# Antibody substitutions against a KTSC domain containing protein

The target is a KTSC domain containing protein, possibly a single domain of it.

Target sequence: MAHYAYLQNQIVVDIIVGKDENELIDGLDPETYYAIGTPYTVKRTSYNGRIRYNYAGIGYVYDSIRDAFIPPKCHDEAVIDEATCRWTCANSDHDVVFPE

Starting antibody Fv, with heavy (H:) and light (L:) chains each numbered sequentially: VH: QVQLVQSGAEVKKPGSSVKVSCKVSGGSIRNFAVNWVRQAPGQGLEWMGRILTVAGLTNYAQKFQGRVTITADESTSTAYMELSSLRSEDTAVYYCARQERPSGFDIWGQGTMVTVSS VL: DIQMTQSPSSLSASVGDRVTITCQASQDVIPLFNWYQHKPGKAPNLLISDAKYLETGVPSRFSGSGSGTHFTFTISSLQPEDIATYYCQHFNVLFGRTFGQGTKLEIK

All structures and binding effects described here are computed, and none has been measured.

## Trial 1

Q: What does L:V93A in CDR-L3 do to the starting design, the first template?

A: Predicted binding is reduced. L:Val93 rests against target Tyr6 and Tyr40, whereas the alanine variant cannot be placed reliably. A lone methyl group may be too small to engage these rings.

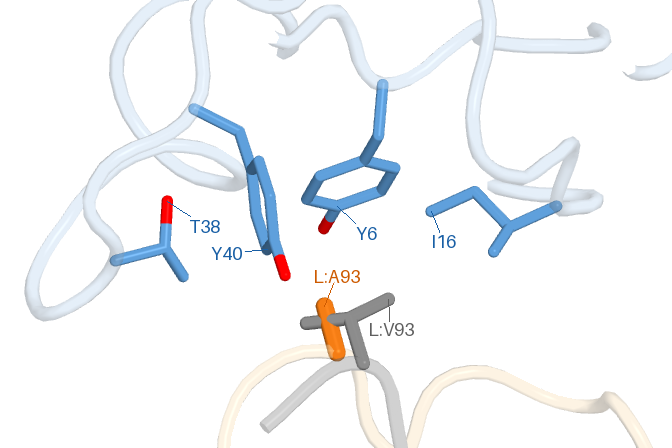
L:V93A near target Tyr6, Ile16, Thr38 and Tyr40, with the old side chain gray, the new one orange and target residues blue. Each close-up shows one of several predicted models, with close polar atoms joined by dashes; the discussion ignores those that don't recur across predictions.

## Trial 2

Q: How does H:N59I in CDR-H2 fare?

A: Predicted binding is essentially unchanged, and the template stays. H:Asn59 only grazes target Tyr40, and isoleucine finds no lasting partner. Elsewhere, H:Arg101 loses its hydrogen bond to target Tyr60 without evident cost.

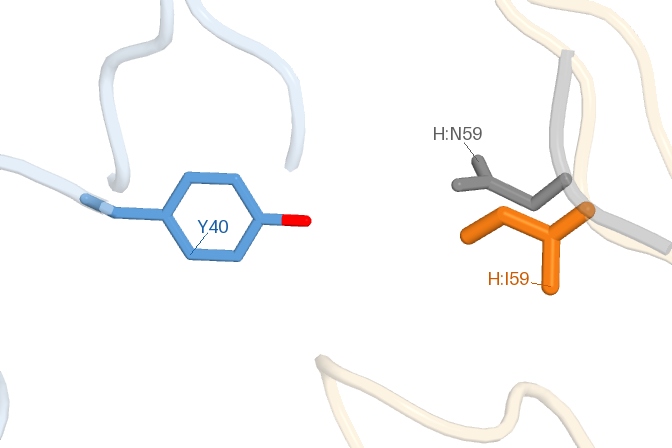
H:N59I beside target Tyr40.

## Trial 3

Q: What follows from H:L57H in CDR-H2?

A: The variant ranks lower and is dropped. H:Leu57 lies against target Gln8, but with histidine the binding arrangement becomes uncertain. A rigid, polar ring may fit this surface less well than leucine.

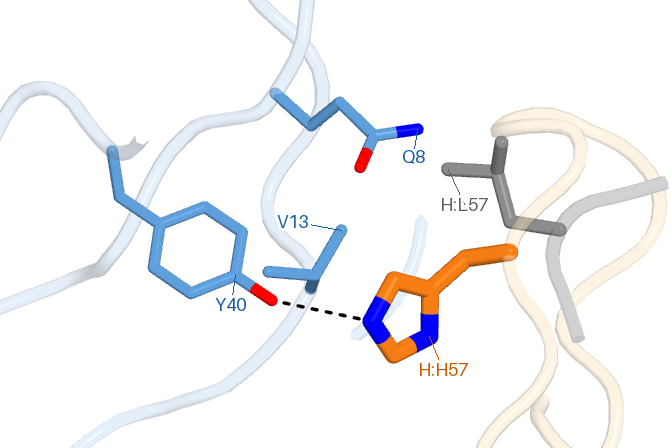
H:L57H near target Gln8, Val13 and Tyr40.

## Trial 4

Q: What is the effect of H:Q99K in CDR-H3?

A: The calculation has no real preference, so glutamine stays. H:Gln99 hydrogen-bonds to target Asp14 and touches Ile58, while lysine keeps only Asp14, now as a salt bridge. H:Leu57 shifts from target Gln8 to Val13, and H:Val54 leaves Gly59. These losses may offset the new charge pair.

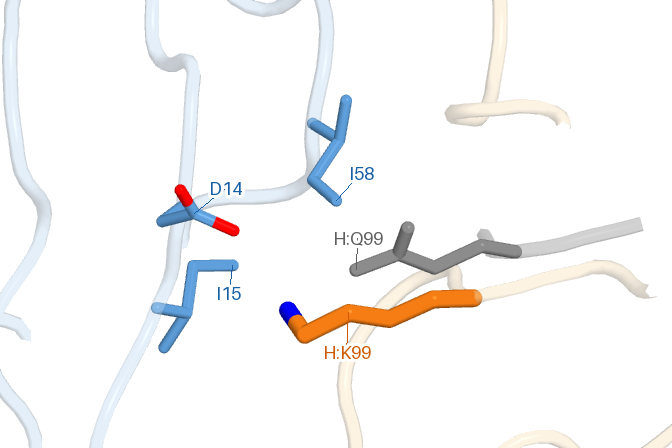
H:Q99K with target Asp14, Ile15 and Ile58.

## Trial 5

Q: How is H:L52R in CDR-H2 judged?

A: It is strongly disfavored by the calculation and discarded. H:Leu52 sits against target Val13, Ile58 and Gly59, and the arginine variant yields no dependable complex. A long, charged side chain probably suits this nonpolar patch poorly.

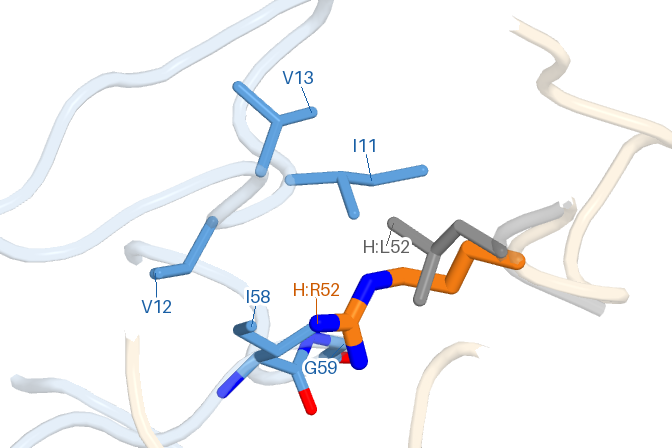
H:L52R laid onto the template's pose, near target Val13, Ile58 and Gly59.

## Trial 6

Q: What happens with H:V54Q in CDR-H2?

A: It is computed to be very unfavorable, and valine stays. H:Val54 contacts target Gly59, while the glutamine variant has no reliable placement. The amide may lack a polar partner, though the contacts do not explain so large a drop.

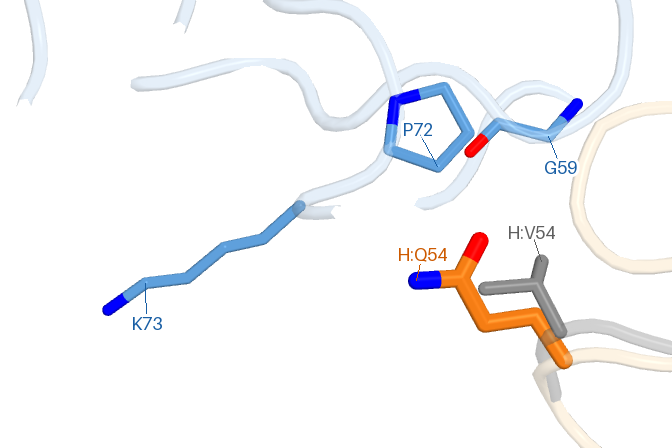
H:V54Q laid onto the template's pose, near target Gly59, Pro72 and Lys73.

## Trial 7

Q: How does H:L52Y compare with the template?

A: It ranks far lower and is set aside. Leucine's fit against target Val13, Ile58 and Gly59 gives way to an uncertain complex. Tyrosine is uncharged, so the result suggests that bulk or shape also matters here.

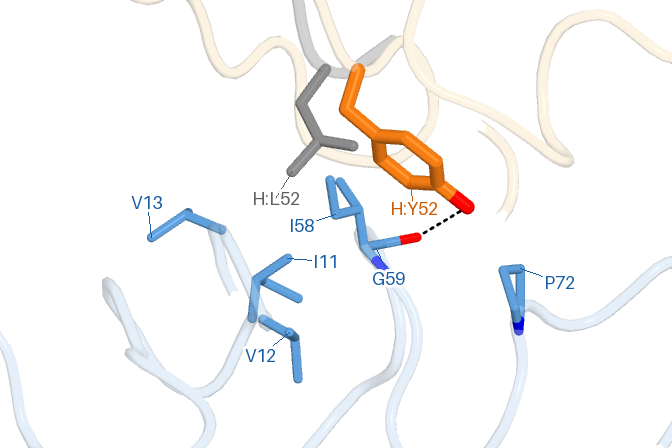
H:L52Y near target Val13, Ile58 and Gly59.

## Trial 8

Q: What does L:L32N in CDR-L1 bring?

A: Predicted binding is improved, and this variant becomes the template. L:Leu32 leans on target Ile16. Asparagine keeps that contact and adds a hydrogen bond to the backbone of Val17. The gain plausibly comes from its amide pairing with a strand backbone, which leucine's side chain cannot do.

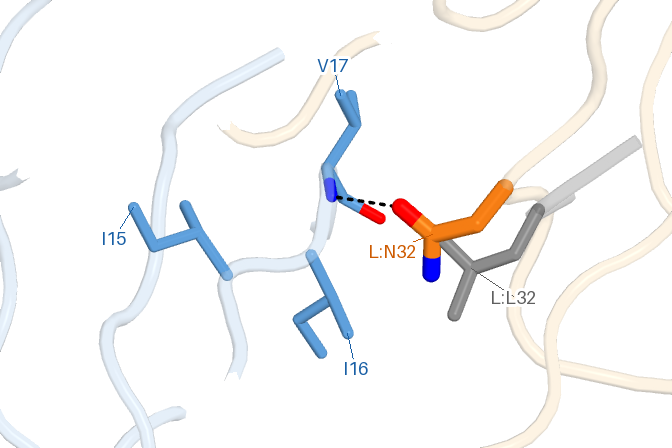
L:L32N beside target Ile15, Ile16 and Val17.

## Trial 9

Q: What comes of H:V54Y?

A: It ranks about level with the template and is not kept. H:Val54 now only brushes target Gly59, whereas tyrosine spreads over Ile11, Gly59, Val61 and Pro72. H:Arg101 also reaches target Gly57. There is evidently room for a ring, but the contacts leave unclear why broader packing brings no predicted gain.

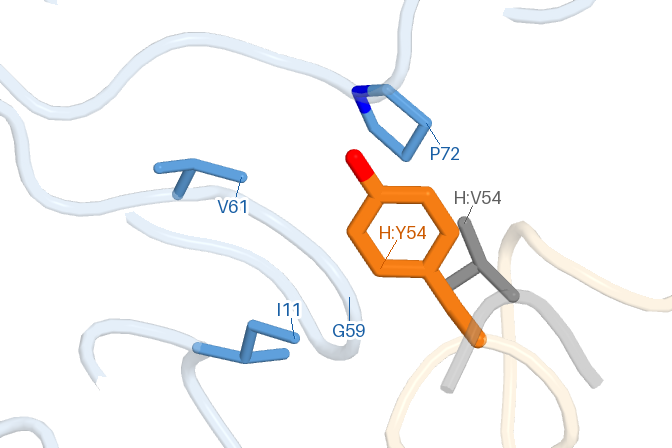
H:V54Y with target Ile11, Gly59, Val61 and Pro72.

## Trial 10

Q: How does the calculation treat L:R97E in CDR-L3?

A: The variant is far inferior by the score and is rejected. L:Arg97 forms a salt bridge with target Asp14 in the starting design, though the contact is faint in this template. With glutamate, no trustworthy arrangement emerges. Repulsion between the carboxylates is a likely cause.

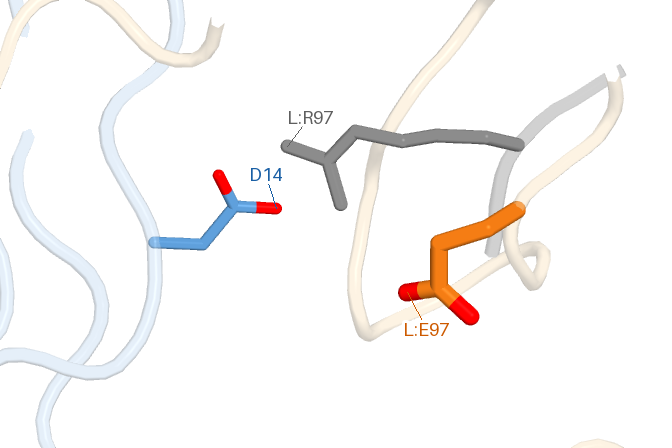
L:R97E near target Asp14.

## Trial 11

Q: Where does H:L52M rank?

A: Predicted binding is about the same, so leucine remains. Both side chains contact target Val13 and Ile58. Flexible and nonpolar, methionine seems to adapt to this patch in a way that arginine and tyrosine do not.

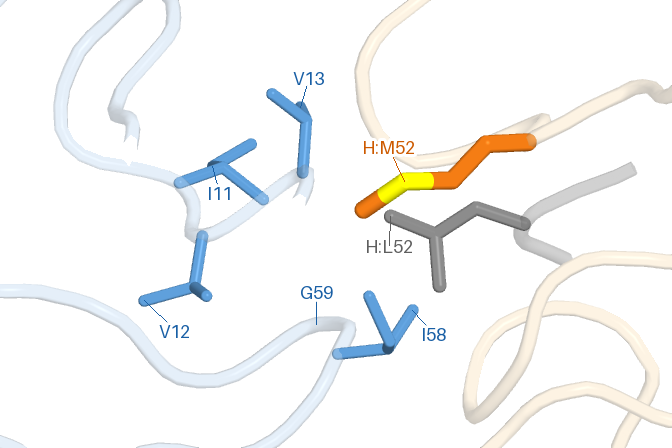
H:L52M near target Val13, Ile58 and Gly59.

## Trial 12

Q: What results from H:R50T in CDR-H2?

A: It is computed to be unfavorable and is not adopted. H:Arg50 hydrogen-bonds to the target's Val13 backbone and forms a salt bridge with Asp14. Short, neutral threonine retains neither, which probably explains the decline. Elsewhere, L:Ile30 loses target Ile16, and new contacts of H:Arg101 with Gly57 and L:Val93 with Asp14 do not compensate.

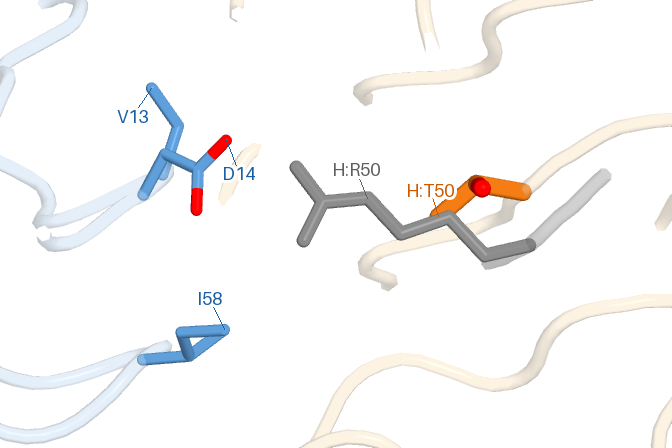
H:R50T with target Val13, Asp14 and Ile58.

## Trial 13

Q: What do L:I30L in CDR-L1 and L:V93F in CDR-L3 do together?

A: The pair is favored by the calculation and enters the template. L:Ile30 touches target Ile16 and Tyr34, while leucine keeps only Ile16. L:Val93 meets target Tyr6, but phenylalanine has no consistent partner in this model.

Elsewhere, H:Arg101 gains contact with target Gly57, L:Asn32 with Val17 and L:Tyr53 with His3. H:Arg50 loses its salt bridge to Asp14, and L:Leu94 leaves Thr38. These mixed shifts do not clearly explain the gain, and neither substitution can be credited alone.

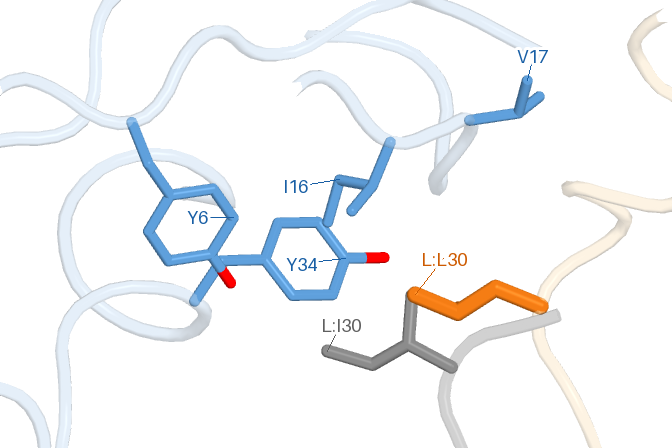
L:I30L near target Tyr6, Ile16, Val17 and Tyr34.

## Trial 14

Q: How does H:L52V fare?

A: It ranks higher and is carried forward. Like leucine, valine contacts target Val13 and Ile58. H:Arg50 regains its salt bridge to target Asp14, and H:Gln99 hydrogen-bonds to the same aspartate. L:Leu30 moves from target Ile16 to Lys19, while L:Tyr53 releases His3 and Tyr47. The shorter side chain may preserve the nonpolar fit while letting its neighbors settle around Asp14.

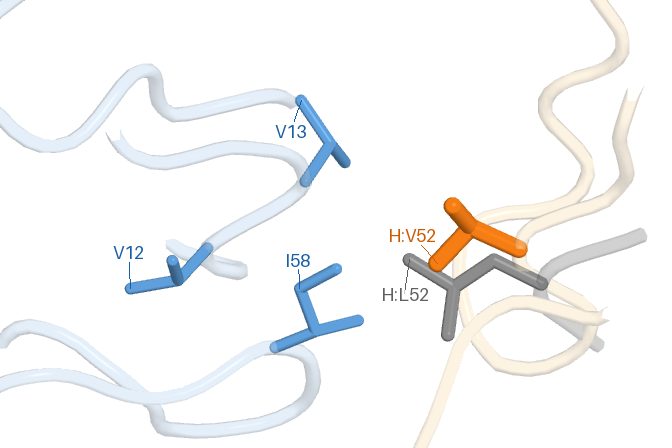
H:L52V with target Val12, Val13 and Ile58.

## Trial 15

Q: What is the combined effect of L:F33V in CDR-L1 and L:Y53R in CDR-L2?

A: Predicted binding is roughly unchanged, and neither substitution is kept. Position L:33 makes no sustained target contact as phenylalanine or valine. L:Tyr53 has none in this template either, and arginine merely skims target Tyr47. Meanwhile, L:Phe93 loses target Tyr34. Both substituted positions appear peripheral, although opposing effects could cancel.

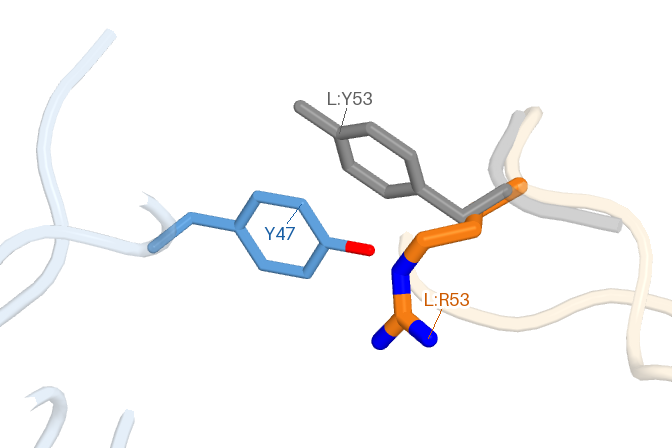
L:Y53R near target Tyr47.

## The best design

The best design comes from trial 14 and carries H:L52V, L:I30L, L:L32N and L:V93F. It ranks far above the start, and its predicted interface is moderately confident.

Final sequence: VH: QVQLVQSGAEVKKPGSSVKVSCKVSGGSIRNFAVNWVRQAPGQGLEWMGRIVTVAGLTNYAQKFQGRVTITADESTSTAYMELSSLRSEDTAVYYCARQERPSGFDIWGQGTMVTVSS VL: DIQMTQSPSSLSASVGDRVTITCQASQDVLPNFNWYQHKPGKAPNLLISDAKYLETGVPSRFSGSGSGTHFTFTISSLQPEDIATYYCQHFNFLFGRTFGQGTKLEIK

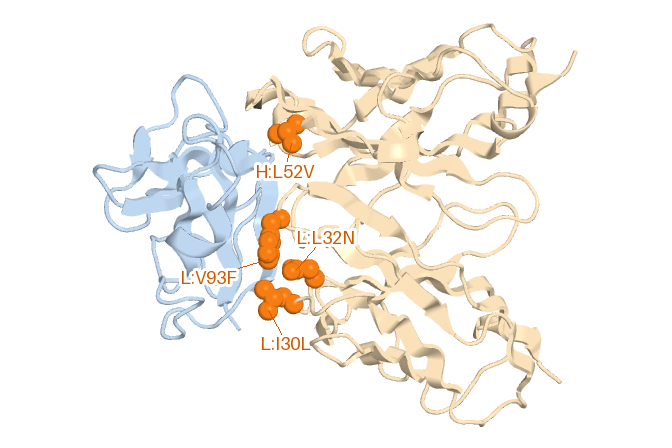
The final complex, with the target pale blue, the binder pale orange and side chains that differ from the start as orange spheres.

## What this target wants from a binder

The predictions favor positive charges and hydrogen-bond donors around target Asp14, supplied by H:Arg50, L:Arg97 and H:Gln99. Lysine at H:99 offers no advantage. Beside this cluster, target Val13 and Ile58 suit a compact nonpolar residue at H:52, with valine the best of those tried. H:Val54 and H:Leu57 extend the packing over target Ile11 and Val13.

On the light chain, the calculation prefers asparagine at L:32, which bonds to the target's Val17 backbone. L:Leu30 and L:Phe93 are favored as a pair. In the final model both meet target Tyr34, and L:Phe93 also covers Tyr6 and Ile16. L:Phe91 adds contact with target Ile16, L:Phe95 with Tyr6 and Tyr40, and H:Arg101 with Tyr55 and Tyr60, though none of these positions is varied.

The predictions argue most strongly against arginine or tyrosine at H:52, glutamine at H:54 and glutamate at L:97. They also disfavor threonine at H:50, histidine at H:57 and alanine at L:93.